An isoleucine ends the chain of our target, a bacteriocin immunity protein from Bacillaceae, offering a binder both a greasy side chain and polar backbone atoms. The site around it is mostly helical, and our binder is an antibody Fv.

Target: MTSEHLLAAYQTLWLNRSFAPKQSMTSEDQLREAILKDLRDEMTHPRVRQTPYVKYHLGIKRILNSSLSSDEKVALTSLYTNLLDSCI

Starting design: VH: EVQLVQSGAEVKKPGASVKVSCKASGYTFTDHPMHWVRQAPGQGLEWIGYILLLLDTITYRRKFQGRVTMTADTSTSTVYMELSSLRSEDTAVYYCARLKNLFDPGNKRSYWGQGTLVTVSS VL: DVQVTQSPSSLSASVGDRVTITCRSSQSVSLTSLYILLSWYLHKPGKAPQLLIYEASKRASGVPDRFSGSGSGTDFTLTISSLQPEDFATYYCQQRYSKPLTFGQGTKVEIK

The predicted pose of the binder on its target:
């Protein structure tokens, strides 16, 4: 499964979020950055941000409750888990 | 203000155990990893492991596996590192630390305890 | 395990000198092109280590602008543009890309 495919799948999970592509970034980097932004709660006002562990739980639920394929769900949940572990 | 205050220096004989405490204040310590790092005389810094209570996660560097135990007491906001079967090579200053990571973007520093000298001698 | 190796192991310098210390990792320590999990610490005897640089190039709080970090992939550099008396210390690079966290062997910066 290509990073381009997985990035596109991830983007479908967000109804009201715009993803601006960066010309210097690979699809892999864009996907990883988007997940890191979610885990860091960067779209929320700093005073009321949730912890990365709450965001992880919510992110996993969003993926698992989606209409994505089983392979897409496994890939995205694995990536969330690996990025959380690398950032701890 | 974040502070990490460690227990005092210890002198131990080979084969004994030592338990070093680290009391955290100024933050919700259960939500942040607490790392342990040591420095033996004339040597560099060596990571021992971390404990993260929120996820019930403990990770030890392999060379310490089986000799190190990390625990915590949430009622006193204190983390403990116990090292057993002490050898002379375990003589070091032991630090607890909250290390800067990607999950705290507003925080641009690490926080370290003052260090605890553990001397292992016959 | 990811190893990090520093060069040189020690150096002698005078106040005002430009000092460069290098760190090489055994594999890439980048999560993305923007998040490079390599830090630099300063350590003086009798004191706790002090964070200087995080994410390869970002200065920690209170760190003077004479300290800068650069690099990507596996090769990283700490530069002190004009060495001050308080900068005589041992410097460590440290990766946090994967566990175990690993430090370089250290670079001792001494008065010439």
């Amino acid at each position: 499964m290509t990073s381009e495919h997985l990035l596109a799948a991830y983007q479908t999970l967000w109804l009201n979020r715009s993803f601006a592509p960066k010309q210097s970034m690979t699809s892999e980097d864009q996907l990883r950055e988007a997940i890191l932004k979610d885990l860091r709660d960067e779209m929320t006002h700093p005073r009321v941000r949730q912890t990365p562990y709450v965001k992880y739980h919510l992110g996993i639920k969003r993926i698992l409750n989606s209409s994505l394929s089983s392979d897409e769900k496994v890939a995205l949940t694995s990536l969330y888990t690996n990025l959380l572990d690398s950032c701890i | 203000e974040v502070q990490l205050v460690q227990s005092g220096a210890e002198v131990k004989k080979p084969g004994a155990s030592v338990k070093v405490s680290c009391k955290a204040s100024g933050y919700t310590f259960t939500d942040h990893p607490m790392h342990w790092v040591r420095q033996a005389p004339g040597q560099g810094l060596e990571w021992i492991g971390y404990i993260l209570l929120l996820l019930d996660t403990i990770t030890y560097r392999r060379k310490f596996q089986g000799r190190v135990t990390m625990t915590a007491d949430t009622s006193t906001s204190t983390v403990y590192m116990e090292l057993s079967s002490l050898r002379s090579e375990d003589t070091a200053v032991y630090y607890c630390a909250r290390l800067k990571n990607l999950f705290d973007p507003g925080n641009k520093r690490s926080y370290w305890g003052q260090g605890t000298l553990v001397t292992v001698s016959s | 395990d990811v190893q990090v190796t520093q060069s040189p192991s020690s150096l002698s310098a005078s106040v005002g000198d430009r000092v460069t210390i290098t760190c090489r990792s055994s594999q890439s320590v980048s999560l993305t092109s923007l998040y490079i999990l390599l830090s630099w610490y300063l350590h003086k005897p009798g004191k706790a280590p002090q964070l200087l640089i995080y994410e390869a190039s970002k200065r920690a709080s209170g760190v003077p602008d004479r300290f800068s970090g650069s690099g990507s992939g596996t090769d990283f550099t700490l530069t002190i543009s004009s060495l001050q008396p308080e900068d005589f210390a041992t410097y460590y690079c440290q990766q946090r890309y994967s566990k175990p966290l690993t430090f370089g062997q250290g670079t001792k910066v001494e008065i010439k």

Every structure and outcome here comes from computation, with nothing measured at the bench. Numbering is sequential along each chain. Binder residues carry VH or VL; all others belong to the target. Each design changes the parent, the best design so far.

## Design 1

What does VL Leu34→Tyr do in CDR-L1?

Result: It scores about level with the parent, which stays. The leucine only grazes Glu33 and the tyrosine finds no lasting partner, so there seems little to lose.

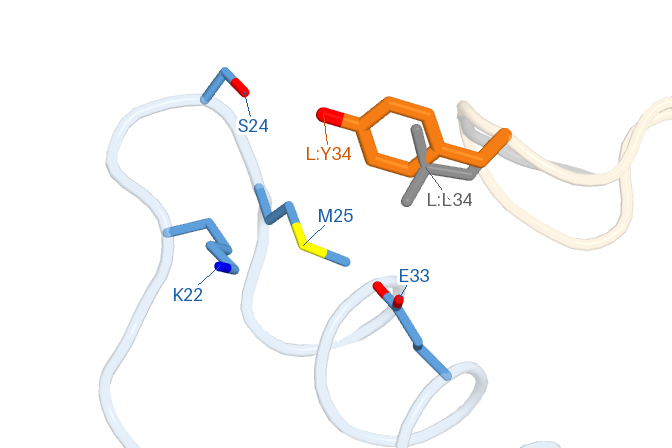
VL Leu34→Tyr, old side chain gray and new orange, with target Ser24, Met25 and Glu33 in blue. These views use one predicted model apiece and draw its polar contacts as dashes; the text counts only contacts that most of the models share.

## Design 2

How about VH Asp31→Glu in CDR-H1 with VL Arg96→Phe in CDR-L3?

Result: There is no clear difference, and the parent stays. Either acid merely brushes Tyr53. The phenylalanine lies against the terminal Ile88, whose backbone the arginine hydrogen-bonds, perhaps an even trade.

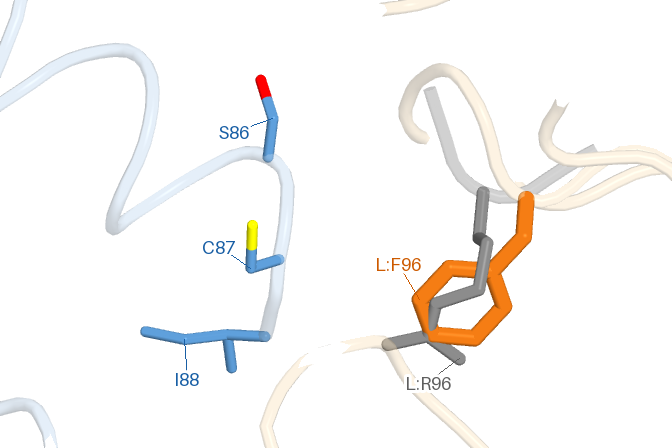
VL Arg96→Phe beside Ser86, Cys87 and Ile88.

## Design 3

Does one carbon matter, as in VH Leu102→Val in CDR-H3?

Result: This design scores above the parent and replaces it. Valine keeps the backbone hydrogen bond to Arg40 and the packing against Cys87, and adds a backbone-to-backbone bond with Cys87. A shorter side chain probably lets the main chains approach.

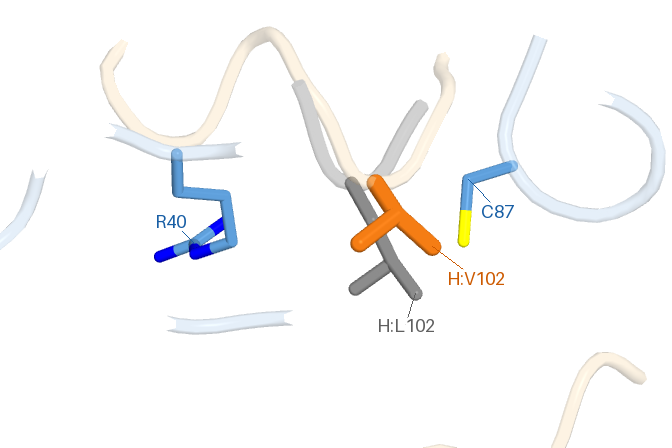
VH Leu102→Val with Arg40 and Cys87.

## Design 4

What follows from VL Leu31→Ala and VL Thr32→Tyr, both in CDR-L1?

Result: Binding is far less likely, by the model. In the parent, the leucine rests on Leu83 and Ser86, while the threonine fits against Arg32 and hydrogen-bonds to Glu33. The variant cannot be placed reliably, so its contacts are unknown.

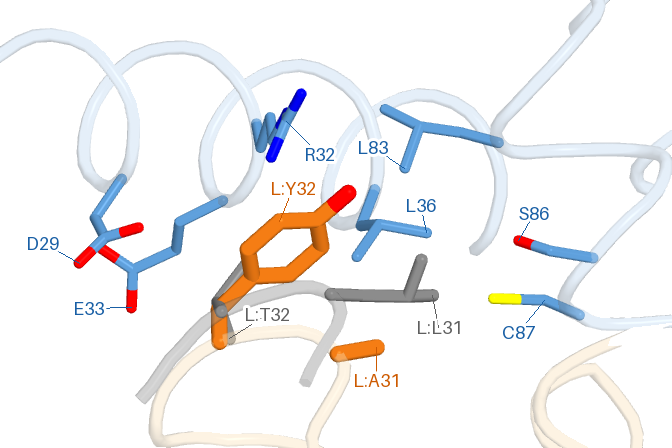
VL Leu31→Ala and VL Thr32→Tyr near Arg32, Glu33 and Leu83.

## Design 5

And VL Thr32→Phe alone?

Result: It scores far below the parent, with no trustworthy structure. Phenylalanine has no hydroxyl for Glu33, and its ring may be too large against this helix.

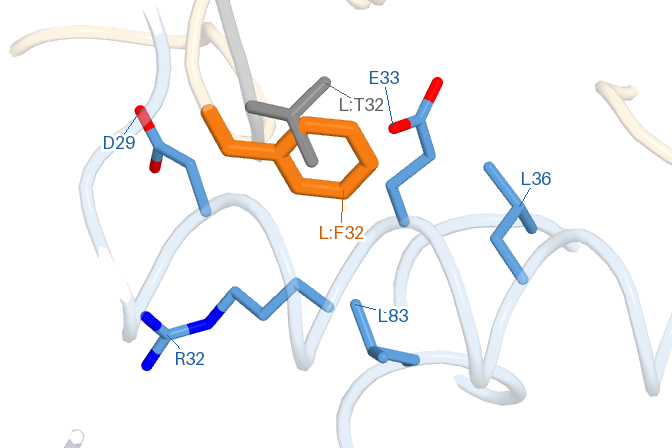
VL Thr32→Phe beside Arg32 and Glu33.

## Design 6

What about a positive charge there, VL Thr32→Arg?

Result: By the model, this design is far less likely to bind. Arginine could in principle pair with Glu33, yet no dependable arrangement emerges, suggesting that charge cannot replace threonine's compact fit.

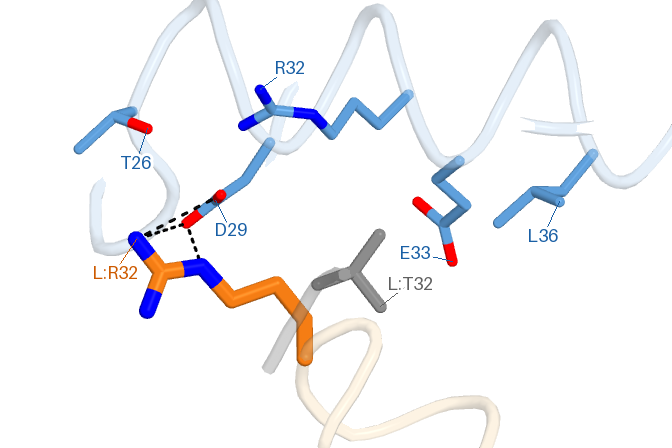
VL Thr32→Arg with Asp29, Arg32 and Glu33.

## Design 7

Where does VH Leu52→Phe in CDR-H2, with VL Ser33→Gln in CDR-L1, take us?

Result: The pair scores above the parent and is carried forward. The leucine meets only Tyr53, whereas the ring spans Tyr53 and Ile88, although VH Tyr50 leaves Ile88. The glutamine skims Ser24 and Met25 as well as Asp29. Broader hydrophobic cover may help, but neither change is tested alone.

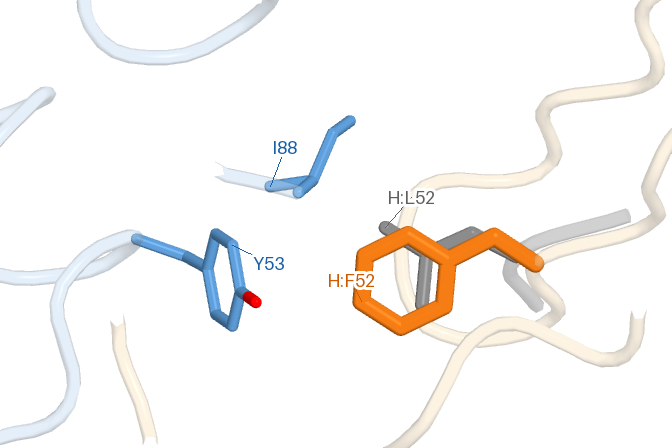
VH Leu52→Phe with Tyr53 and Ile88.

## Design 8

What if CDR-H2 takes VH Phe52→Met and VH Leu54→Ile?

Result: The design roughly ties with the parent, which stays. Both positions still press on Tyr53. Methionine gives up Ile88, but VH Tyr50 returns to it, possibly compensating.

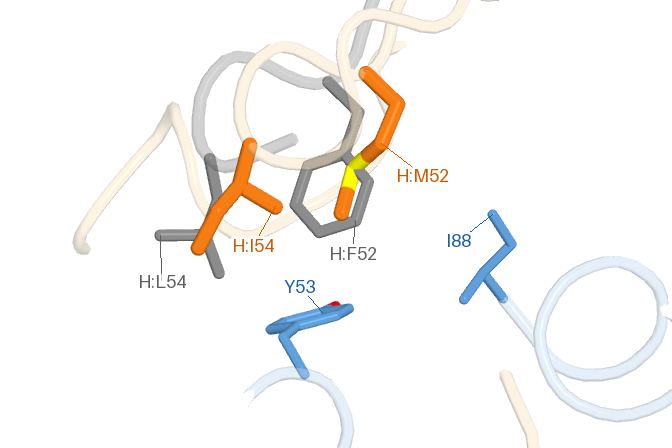
VH Phe52→Met and VH Leu54→Ile near Tyr53 and Ile88.

## Design 9

How does VH Val102→Trp fare?

Result: It scores below the parent. Tryptophan adds packing against Leu36 and Arg40, but the backbone bond with Cys87 goes, and VH Asn101 and VH Phe103 both leave Ile88. The bulk appears to unseat the loop.

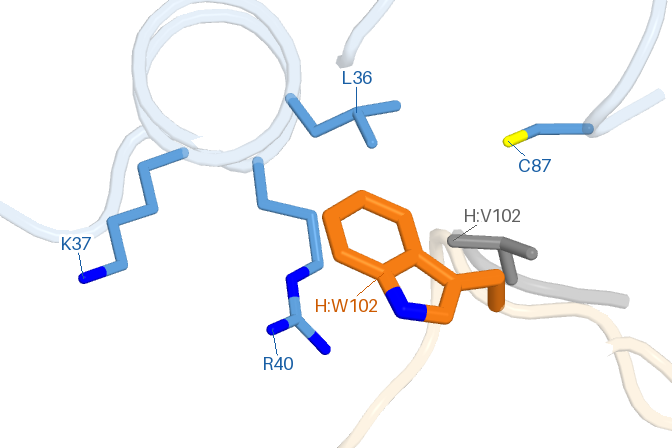
VH Val102→Trp among Leu36, Arg40 and Cys87.

## Design 10

What happens when VH Asn101→Val in CDR-H3 accompanies VL Leu34→Tyr?

Result: The model makes binding less likely. Valine contacts Ile88 as asparagine does, and the tyrosine reaches Met25, but VH Val102 loses its backbone bond with Cys87. Suspicion falls on the VH change, since the tyrosine alone is neutral, though in an earlier parent.

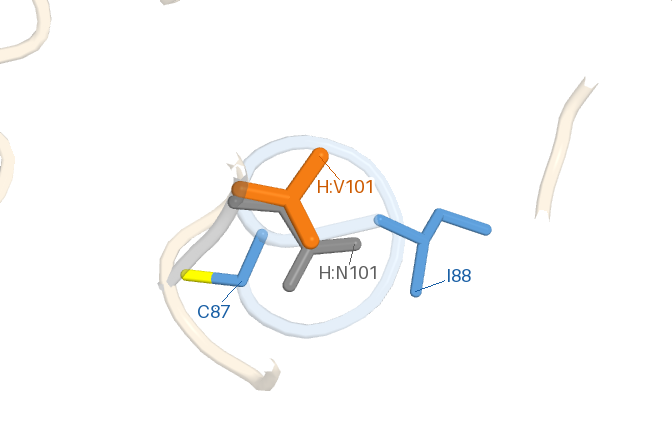
VH Asn101→Val beside Cys87 and Ile88.

## Design 11

What would you expect of VH Leu55→Val in CDR-H2 plus VH Pro105→Tyr in CDR-H3?

Result: Together they score far below the parent. The shorter valine scarcely reaches Tyr53, tyrosine takes over proline's contact with Arg40, and VL Lys99 loses its hydrogen bond to the Ile88 backbone. Thinner packing or the loss of proline's stiffness could be responsible.

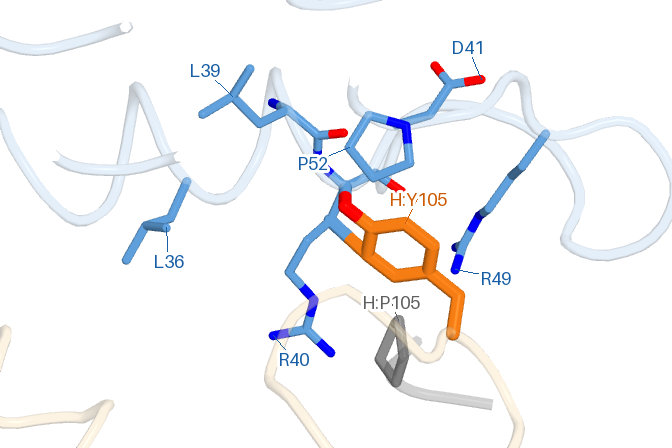
VH Pro105→Tyr near Leu39, Arg40 and Asp41, with the old binder laid onto the new pose.

## Design 12

Suppose we combine VH Val102→Arg and VL Gln33→Thr?

Result: This design is far less likely to bind, by the model. Arginine forms a salt bridge with Glu33 and threonine hydrogen-bonds to Asp29. However, the arginine also brings positive charge close to Arg40 and forfeits the backbone bond with Cys87, costs that plausibly outweigh those gains.

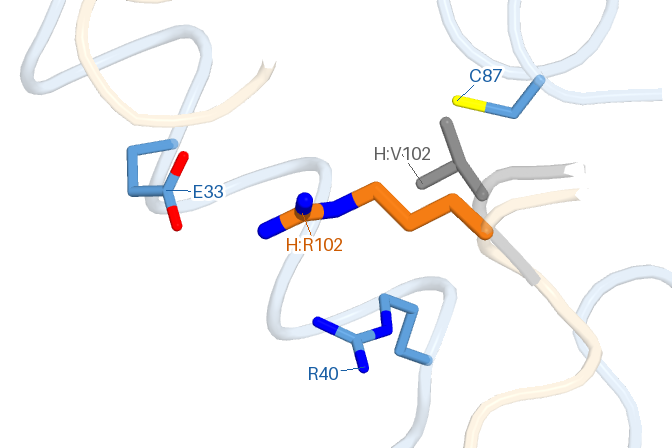
VH Val102→Arg with Glu33, Arg40 and Cys87.

## Design 13

What does VL Leu34→Ser do?

Result: It scores above the parent and takes its place. Where leucine hardly meets Glu33, serine hydrogen-bonds to it, and nearby VL Leu31 gains contact with Leu36. A hydrogen-bond donor that reaches this acid seems more useful than loosely placed bulk.

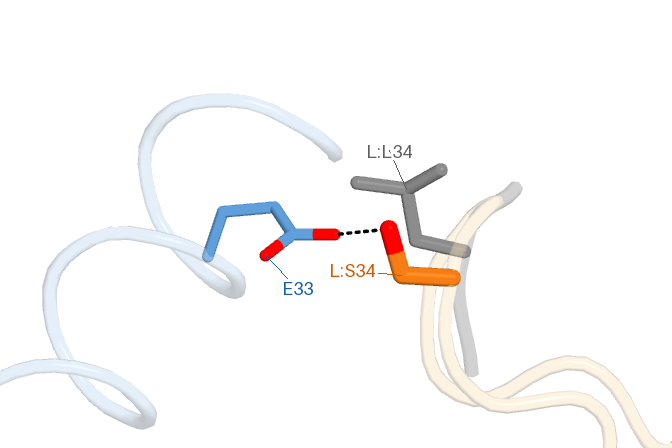
VL Leu34→Ser beside Glu33.

## Design 14

How about VH Asn101→Leu with VL Tyr97→Glu in CDR-L3?

Result: Binding becomes far less likely, by the model. The two positions keep their respective contacts with Ile88 and Ser86, yet VH Val102 loses both backbone hydrogen bonds and VH Phe103 leaves Ile88. As in design 10, replacing the asparagine may disturb CDR-H3, though the glutamate could contribute.

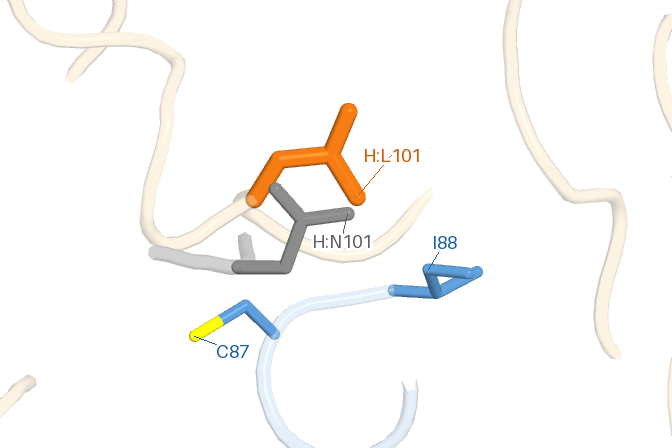
VH Asn101→Leu near Cys87 and Ile88.

## Design 15

What comes of VH Leu55→Pro with VL Thr32→Trp?

Result: The pair scores far below the parent. No reliable complex shows what becomes of the leucine's contact with Tyr53 or the threonine's bond to Glu33. The outcome matches other large residues at VL 32, but proline may also hurt.

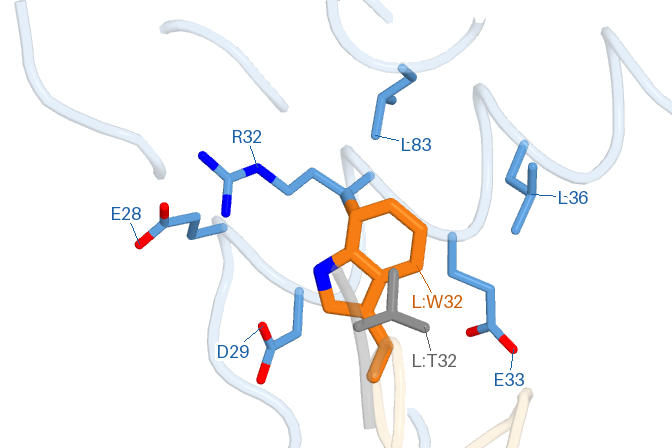
VL Thr32→Trp beside Asp29, Arg32 and Glu33.

## Design 16

Where do VL Leu31→Val and VL Ser34→Arg land?

Result: By the model, binding is about as likely as before, so the parent stays. Valine keeps the backbone bond to Arg32 but trades Leu36, Leu83 and Ser86 for Cys87. Arginine replaces serine's hydrogen bond with salt bridges to Glu33 and Glu42, while approaching the like-charged Arg40. Gains and losses may cancel.

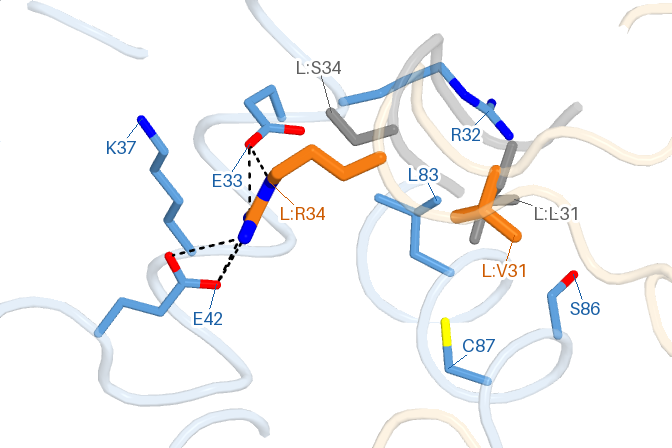
VL Leu31→Val and VL Ser34→Arg with Arg32, Glu33, Glu42 and Cys87.

## Design 17

What about VL Leu31→Trp with VL Thr32→Val?

Result: This design scores far below the parent. Tryptophan still lies against Leu83 and Ser86 but leaves Leu36. Valine has threonine's shape without its hydroxyl, and Glu33 loses its hydrogen bonds from both VL 32 and VL Ser34. That loss is a plausible cause, though inseparable from tryptophan's bulk.

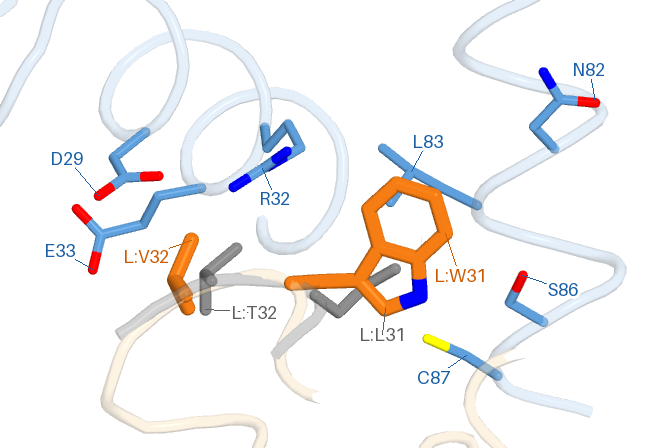
VL Leu31→Trp and VL Thr32→Val near Arg32, Glu33, Leu83 and Ser86.

## What does this target want?

Design 13 is the best overall and scores far above the start. It carries VH Leu52→Phe, VH Leu102→Val, VL Ser33→Gln and VL Leu34→Ser.

Final design: VH: EVQLVQSGAEVKKPGASVKVSCKASGYTFTDHPMHWVRQAPGQGLEWIGYIFLLLDTITYRRKFQGRVTMTADTSTSTVYMELSSLRSEDTAVYYCARLKNVFDPGNKRSYWGQGTLVTVSS VL: DVQVTQSPSSLSASVGDRVTITCRSSQSVSLTQSYILLSWYLHKPGKAPQLLIYEASKRASGVPDRFSGSGSGTDFTLTISSLQPEDFATYYCQQRYSKPLTFGQGTKVEIK

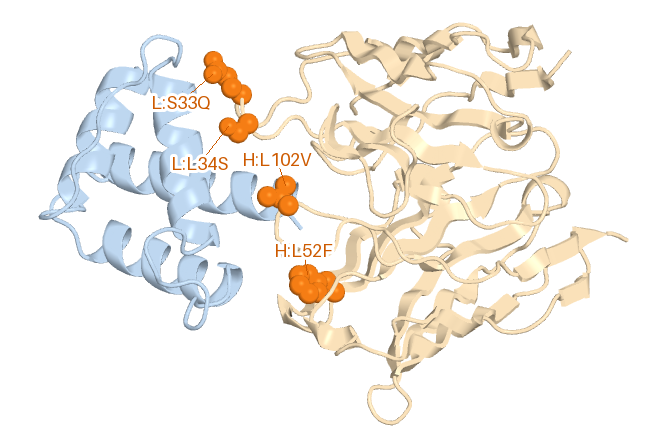
The whole final complex, target pale blue and binder pale orange, with side chains that differ from the start as orange spheres.

The predictions favor hydrophobic cover for Tyr53 from VH 52, 54 and 55, with VH Phe103 spanning the patch that includes Leu39, Pro52, Leu84 and Ile88. At VH 102 they prefer a compact valine whose backbone bonds to Arg40 and Cys87, with asparagine retained at VH 101. VL Lys99 adds hydrogen bonds to the backbone at the target's end.

In CDR-L1, they favor an aliphatic residue at VL 31 and polar partners for Glu33: threonine at VL 32 and a donor such as serine at VL 34.

They disfavor large side chains at VL 32 and VH 102, and new contacts bought at the expense of the backbone bond between VH 102 and Cys87.